# Mutating a minibinder against a Planctomycetota sigma factor

The target is an RNA polymerase sigma factor 70 region 4 type 2 domain-containing protein from Planctomycetota: MTKSTGTGQASGQRAAADVDWPAVLASHDRWLRTVLFARLGERQAVDEVMQEVSLAAIEQKAPLADAAKVAPWLYRLAVTQALLYRRRMGRRRKLTENYARRERPSETDSRTSDPLAWLLADERRKLVRVALDRLPARDAEILLLKYGEEWNYHEIARHLGIGHSAVEARLHRARRRLRSELTALDVVEPSGERQV

The starting binder is a 77-residue minibinder: SKEELKRLIKILKEMFDAVSDARSDIEDIVQEELEDLSDKDAEKLAEIHWKIFKKLTKVENVLASMMKILKEELKEL

The predicted pose of the binder on its target:
């Protein structure tokens, strides 16, 4: 009696060489930068890591097995490259702590997209940025994708490779955490009945 | 009963939040360990971290799906 093995690897496979990487990277650039901003918090860091993501995609360092899943595959690259970038900055910081502190560049006005541009008031935008910095990166990420990129639940689910119910649950948690941080900053009054 | 379903949903919400919190704690630990490793070993740990990340994502997906099922059943009561 012979056993047969399934043919799962052969079905649906498309080679990475068939992918138009410049076009694909351009179409995914904005949301990948949003993901990176949630993890890195600095525009220059986002720019540097986006270059690393683009290079890793073109070189296929972690090969894309299914071209239909390019978005969650790019998300993996972004998460991984952000970790390695933070490692490099942490090691660089340790090396420079033994020398005179160097002048840090002043924060400059951004001409590129600001993932908080959807907020109306500039002072609220600054306070929300502080609150987002206090959240776990994944909570900040999904808030920025939902409200900054104005994605619906299906777009978030498809790009991150997660279930639709999980998007709902993550958003509910992230909104609760954001409200808690804003309350701690005296931005939002705790909900409750008005006093007589 | 409605009260039993509400209790089950609450338990699943707490489990979901605990998994999400653990995920954040794991990332902080990995970030610290990466700084002490060679470039090759740091890349390998980052790959391992992604594998753990995916498994925790599957756990979150299952918990969220279970909550959805119970919330739909609650509407029928």
């Amino acid at each position: 009696m012979t056993k047969s093995t399934g043919t799962g690897q052969a079905s649906g496979q498309r080679a990475a060489a068939d992918v138009d990487w410049p076009a694909v990277l351009a179409s995914h650039d904005r949301w990948l930068r949003t993901v990176l901003f949630a993890r890195l918090g600095e525009r220059q860091a986002v720019d540097e890591v986006m270059q690393e993501v683009s290079l890793a995609a073109i070189e296929q360092k972690a090969p894309l097995a299914d071209a239909a899943k390019v978005a969650p595959w790019l998300y993996r690259l972004a998460v991984t490259q952000a970790l390695l970038y933070r490692r490099r900055m942490g090691r660089r910081r340790k090396l420079t702590e033994n020398y005179a502190r160097r002048e840090r560049p002043s924060e400059t006005d951004s001409r590129t997209s600001d993932p908080l541009a959807w907020l109306l008031a500039d002072e609220r935008r600054k306070l929300v940025r502080v609150a987002l910095d206090r959240l776990p990166a994944r909570d900040a990420e999904i808030l920025l994708l939902k409200y900054g990129e104005e994605w619906n639940y299906h777009e978030i689910a498809r790009h991150l490779g997660i279930g639709h119910s999980a998007v709902e649950a993550r958003l509910h948690r992230a909104r609760r955490r954001l409200r808690s941080e804003l309350t701690a900053l005296d931005v939002v009054e705790p909900s409750g009945e008005r006093q007589v | 009963s409605k009260e039993e379903l509400k209790r089950l949903i609450k338990i699943l919400k707490e489990m979901f939040d605990a998994v999400s919190d653990a995920r954040s704690d794991i990332e902080d630990i990995v970030q610290e360990e990466l700084e002490d490793l060679s470039d090759k070993d740091a890349e390998k740990l980052a790959e391992i971290h992604w594998k753990i990340f995916k498994k925790l994502t599957k756990v979150e997906n299952v918990l969220a799906s279970m909550m959805k099922i119970l919330k739909e059943e609650l509407k029928e009561l």

The site is mostly helical and rich in arginine. One part includes the target's Val79, Leu83 and Leu84, flanked by Arg76, Arg86 and Arg87. Another gathers Arg138, Arg170, Arg173, Arg176 and Arg177. The binder lays two helices across both.

Every structure and binding outcome here comes from prediction, and nothing has been measured. Each trial mutates the best binder so far, called the parent.

Trial 1. Changing glutamate 35 to tyrosine, in the binder's first helix, is predicted to weaken binding. Glu35 forms a salt bridge with the target's Lys94, hydrogen bonds through its backbone to Arg91 and rests against Arg87 and Gly90. The tyrosine only packs against Gly90 and Arg92. Binder Glu60 also loses its salt bridge to target Arg138, so the cost may not be purely local.

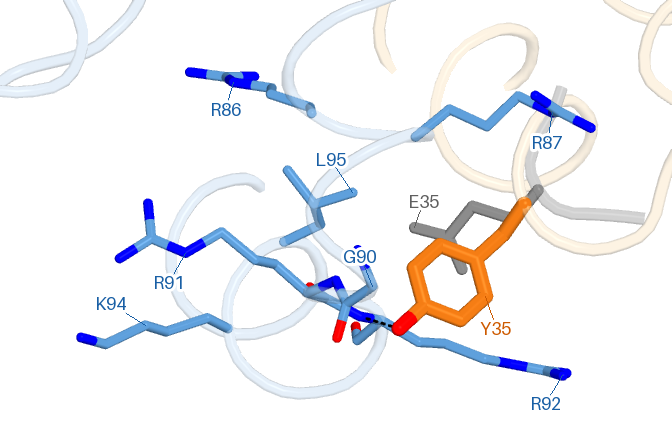
Glutamate 35 to tyrosine, with the old side chain in gray, the new one in orange and target residues, including Gly90, Arg92 and Lys94, in blue. These views use one predicted model apiece and draw its polar contacts as dashes; the description keeps to bonds found in a majority of the models.

Trial 2. Three mutations come together: glutamate 27 to alanine and glutamine 31 to tryptophan in the first helix, and glutamate 60 to aspartate in the second. The variant is far inferior by the score, and its pose shifts. Ala27 gives up a salt bridge to target Arg86. Trp31 packs against Arg39, Leu83 and Arg86 but loses the glutamine's hydrogen bonds. The shorter Asp60 finds no stable partner, where glutamate reaches Arg138 and Arg170. Any of these losses could matter.

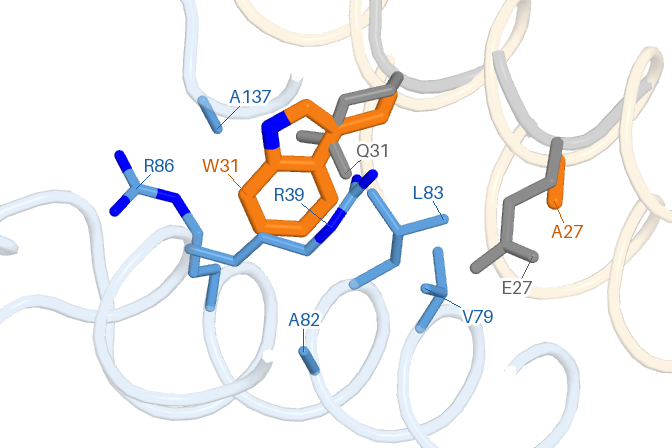
Glutamine 31 to tryptophan and glutamate 27 to alanine near target Arg39, Leu83 and Arg86, with the old binder laid onto the new pose.

Trial 3. With aspartate 21 to tyrosine, arginine 23 to tryptophan and tryptophan 50 to tyrosine, the binder underperforms badly in silico. It docks differently. In the first helix, Tyr21 trades salt bridges with target Arg173 and Arg177 for packing against Gly161, and position 23 moves from Arg138 to Arg76. In the second, position 50 leaves Tyr75, Arg76 and Val79 for Thr80, Gln81 and Leu84. The blame cannot be divided among the three.

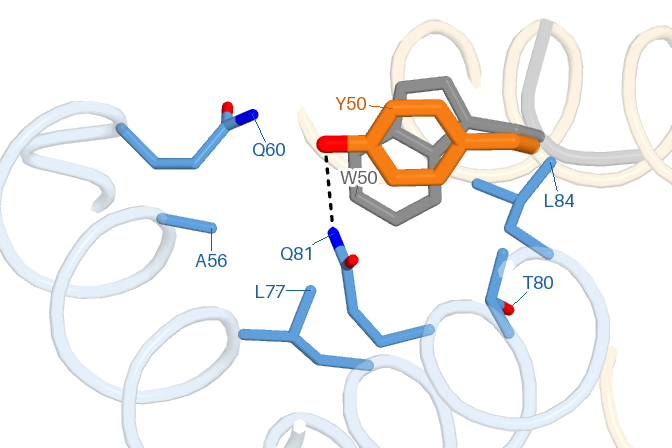
Tryptophan 50 to tyrosine near target Thr80, Gln81 and Leu84, with the old binder laid onto the new pose.

Trial 4. Glutamate 27 to serine, glutamate 35 to serine and methionine 67 to phenylalanine together are predicted to weaken binding greatly. No reliable pose emerges. The serines remove first-helix acids that pair with target Arg86 and Lys94, while Met67, in the second helix, only grazes Ala169. Losing two charge pairs is a plausible cause, though no mutation is isolated.

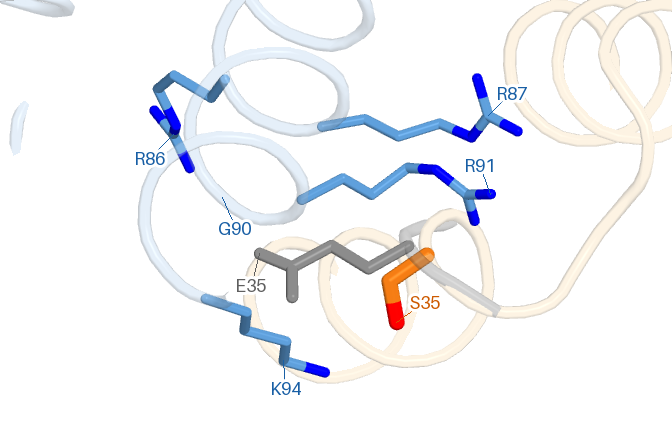
Glutamate 35 to serine, with target Arg87, Gly90, Arg91 and Lys94.

Trial 5. Mutating glutamate 43 to proline gives a design far inferior by the score. The glutamate makes little contact beyond brushing target Leu84, yet the variant cannot be placed with confidence. Proline lacks the backbone hydrogen a helix needs, so it probably distorts the binder's second helix.

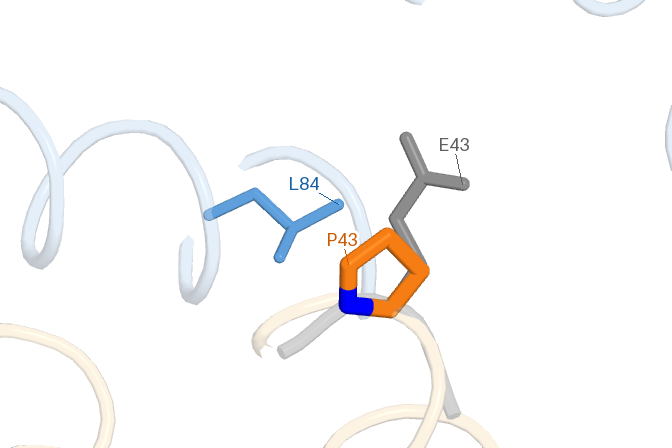
Glutamate 43 to proline beside target Leu84, with the variant laid onto the earlier design's pose.

Trial 6. On its own, tryptophan 50 to tyrosine underperforms by a wide margin in silico. The tryptophan lies against the target's Tyr75, Arg76 and Val79, whereas the tyrosine variant has no dependable pose. This mutation could therefore account for trial 3, although the contacts do not reveal why such a similar residue fares so poorly.

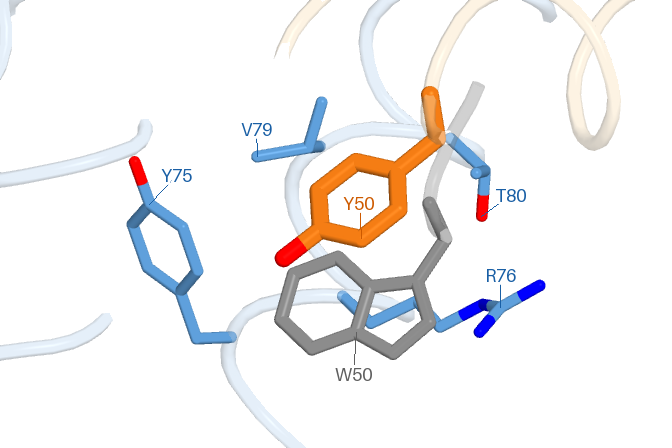
Tryptophan 50 to tyrosine, with target Tyr75, Arg76, Val79 and Thr80.

Trial 7. Replacing serine 20 with lysine is predicted to weaken binding sharply. The small serine, in the first helix, sits against target Arg173. With lysine the pose becomes uncertain, perhaps because a long, positive side chain is both crowded and repelled among the arginines.

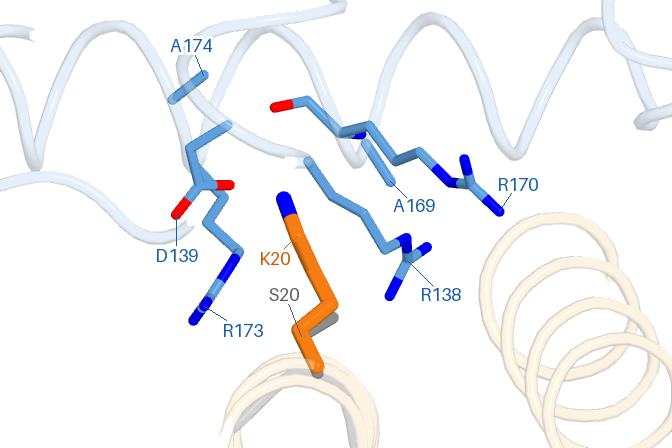
Serine 20 to lysine near target Arg138, Arg170 and Arg173, with the variant laid onto the earlier design's pose.

Trial 8. Glutamate 60 to tyrosine is much inferior to the parent by the score. The glutamate bridges target Arg138 and Arg170, which a neutral ring cannot do, and no trustworthy pose is found. Read alongside trial 2, this suggests the position needs both negative charge and reach. The starting design remains the parent.

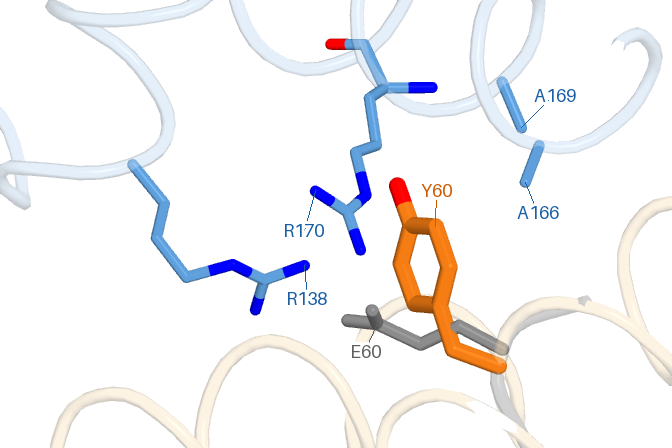
Glutamate 60 to tyrosine near target Arg138 and Arg170, with the variant laid onto the earlier design's pose.

Trial 9. Changing serine 24 to aspartate, in the first helix, is predicted to strengthen binding. The serine hardly meets target Pro136. The aspartate packs against it and adds a salt bridge to Arg173, apparently making use of positive charge the serine leaves untapped. This variant becomes the parent.

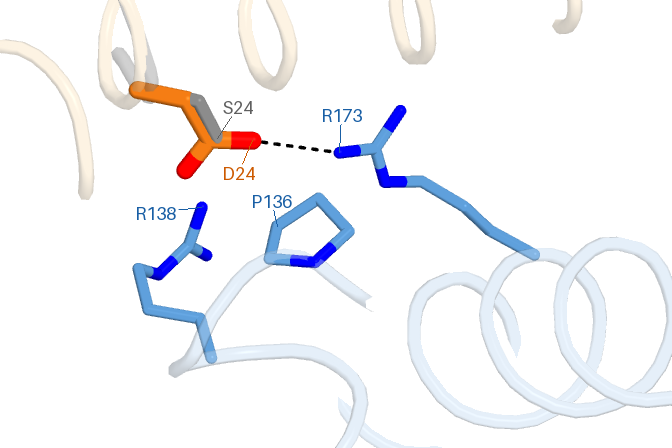
Serine 24 to aspartate, with target Pro136, Arg138 and Arg173.

Trial 10. With alanine 46 mutated to leucine in the second helix, the binder outperforms its parent in silico. Both residues pack against target Leu84, but leucine offers more hydrophobic surface, which likely helps. Binder Trp50 gains a hydrogen bond to target Thr80 while leaving Tyr75, binder Glu60 regains a salt bridge to Arg170, and binder Ala42 draws back from Arg87. Leu46 is carried forward with Asp24.

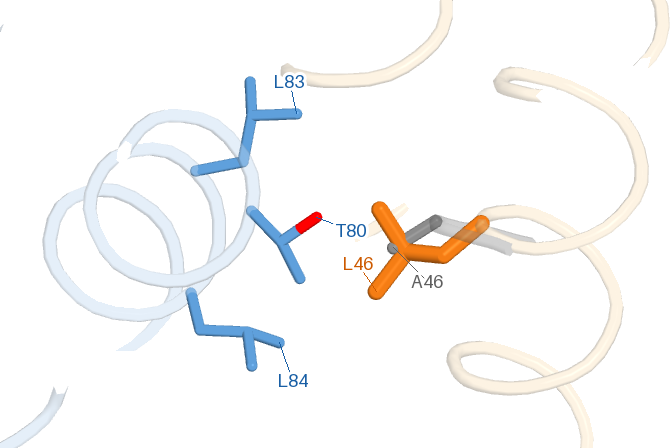
Alanine 46 to leucine, with target Thr80, Leu83 and Leu84.

Trial 11. Aspartate 17 to lysine, in the first helix, is inferior by the score. A salt bridge with target Arg176 gives way to a positive charge near Arg177, so repulsion is a likely cause. Binder Ser20 also loses its packing against Arg173, and binder Leu37 its backbone hydrogen bond to Arg91. Asp17 stays.

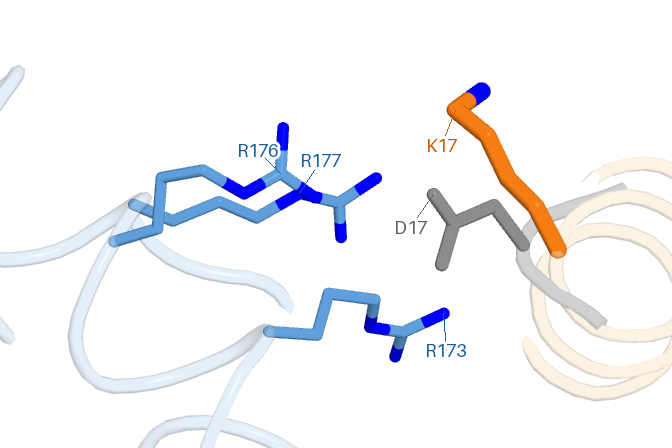
Aspartate 17 to lysine, with target Arg173, Arg176 and Arg177.

Trial 12. Mutating alanine 42 to leucine, in the second helix, is predicted to weaken binding substantially. The leucine packs against target Arg87, which the alanine now only skims. However, binder Leu46 comes off target Leu84, and binder Gln31 loses its hydrogen bond to the backbone of Leu83. The added bulk may prop the surfaces apart, and the mutation is dropped.

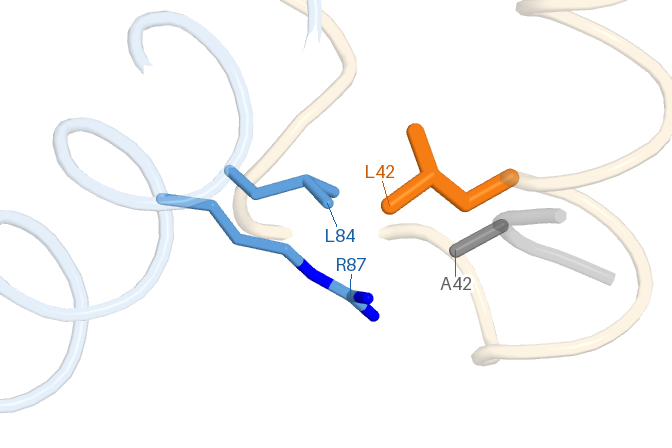
Alanine 42 to leucine, with target Leu84 and Arg87.

Trial 13. Tryptophan 50 to aspartate comes out about level with the parent by the score. Packing against target Arg76 and Val79 and the hydrogen bond to Thr80 give way to a salt bridge with Arg76. Binder Leu46 gains contact with target Leu83, while binder Gln31 loses its hydrogen bond there. The charge pair may compensate for the ring, so tryptophan is not essential in this parent, which differs from that of trial 6. Trp50 is kept.

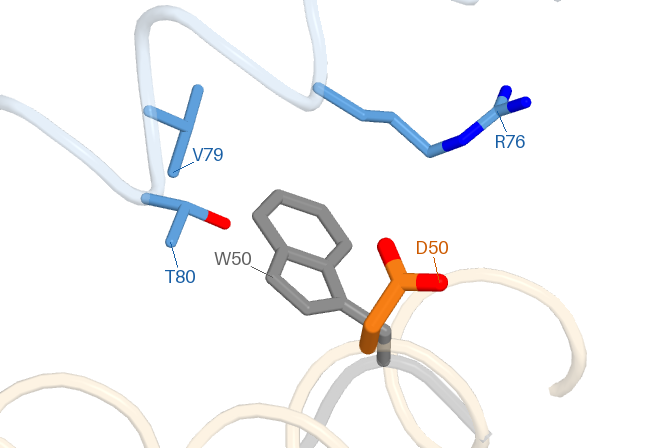
Tryptophan 50 to aspartate, with target Arg76, Val79 and Thr80.

Trial 14. The combination of arginine 23 to isoleucine, phenylalanine 53 to tyrosine and lysine 68 to serine is superior by the score. Ile23 keeps the packing against target Arg138 without placing a positive charge near Arg138 and Arg170. In the second helix, Tyr53 only brushes Tyr75, where phenylalanine packs against Arg138, and position 68 stays marginal beside Ser165. The gain comes although binder Thr57 leaves Ile162 and binder Glu60 lets go of Arg170. Reduced repulsion is a reasonable explanation, but no mutation is tested alone. All three enter the parent.

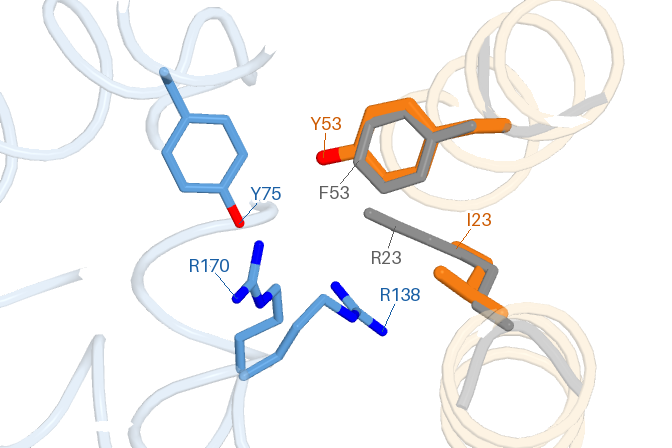
Arginine 23 to isoleucine and phenylalanine 53 to tyrosine, with target Tyr75, Arg138 and Arg170.

Trial 15. Together, aspartate 17 to tyrosine, leucine 46 to asparagine and glutamate 60 to aspartate underperform in silico. Tyr17 still packs against target Arg173 but has no salt bridge to Arg176. The polar Asn46 loses Leu84, and Asp60 falls short of Arg138. Binder Gln31 and Leu34 also lose contacts with target Leu83. Each mutation removes an interaction, so their shares are unknown, and none is kept.

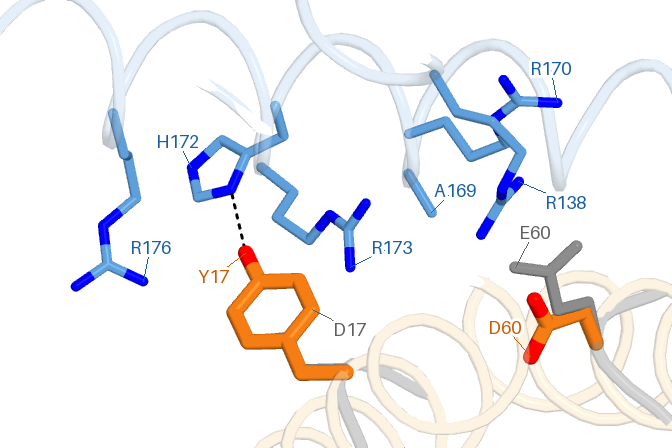
Aspartate 17 to tyrosine and glutamate 60 to aspartate, with target Arg138, Arg173 and Arg176.

Trial 16. Leucine 34 to isoleucine, glutamate 35 to arginine and tyrosine 53 to arginine leave predicted binding essentially unchanged. Ile34 holds on to target Arg87 but not Leu83. Arg35 loses the contacts with Gly90, Arg91 and Lys94, and binder Asp36 loses its salt bridge to Lys94. Arg53 hydrogen bonds to Tyr75 but sits near the like charges of Arg39 and Arg138. The contacts do not explain why these losses cost so little. The parent stands.

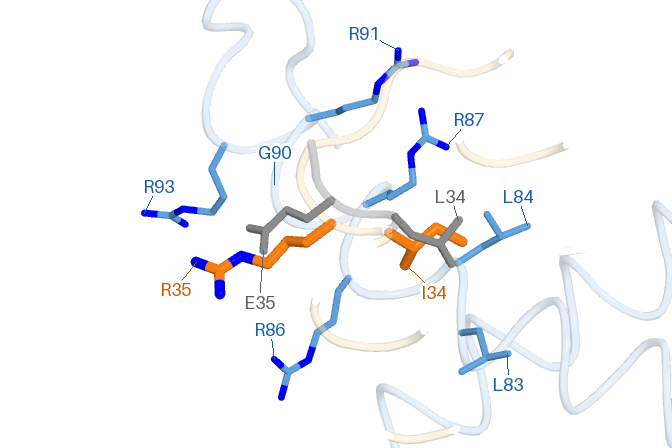
Glutamate 35 to arginine and leucine 34 to isoleucine, with target Leu83, Arg87, Gly90 and Arg91.

The best design is the one from trial 14, with Ile23, Asp24, Leu46, Tyr53 and Ser68. It is far superior to the start by the score, and its predicted interface is confident: SKEELKRLIKILKEMFDAVSDAIDDIEDIVQEELEDLSDKDAEKLLEIHWKIYKKLTKVENVLASMMSILKEELKEL

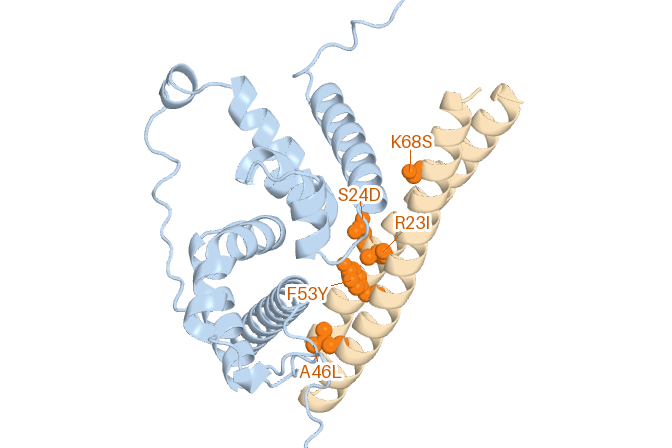
The final complex, with the target in pale blue, the binder in pale orange and side chains that differ from the start as orange spheres.

The predictions favor a binder that meets this target's arginines with acids. Binder Asp17 pairs with target Arg176, Asp21 with Arg173 and Arg177, and Asp24 with Arg138 and Arg173. Position 60 appears to need glutamate's length to reach Arg138. Binder Glu27, Asp36 and Asp39 add salt bridges to Arg39, Lys94 and Arg87. Within the arginine cluster, the favored design has a small residue at 20 and an uncharged one at 23.

Hydrophobic side chains supply the packing: binder Leu46 against target Leu84, Leu34 against Leu83 and Arg87, and Phe16 against Ala169 and Arg170. Binder Gln31 adds a hydrogen bond to Leu83. Position 50 accepts tryptophan or aspartate opposite target Arg76.

The predictions argue against lysine at binder positions 17 and 20, tyrosine at 35, 50 and 60, leucine at 42 and proline at 43 in the second helix. Positive charge is not penalized everywhere, since arginines at 35 and 53 are tolerated in combination, but it is best kept away from the target's Arg173, Arg176 and Arg177.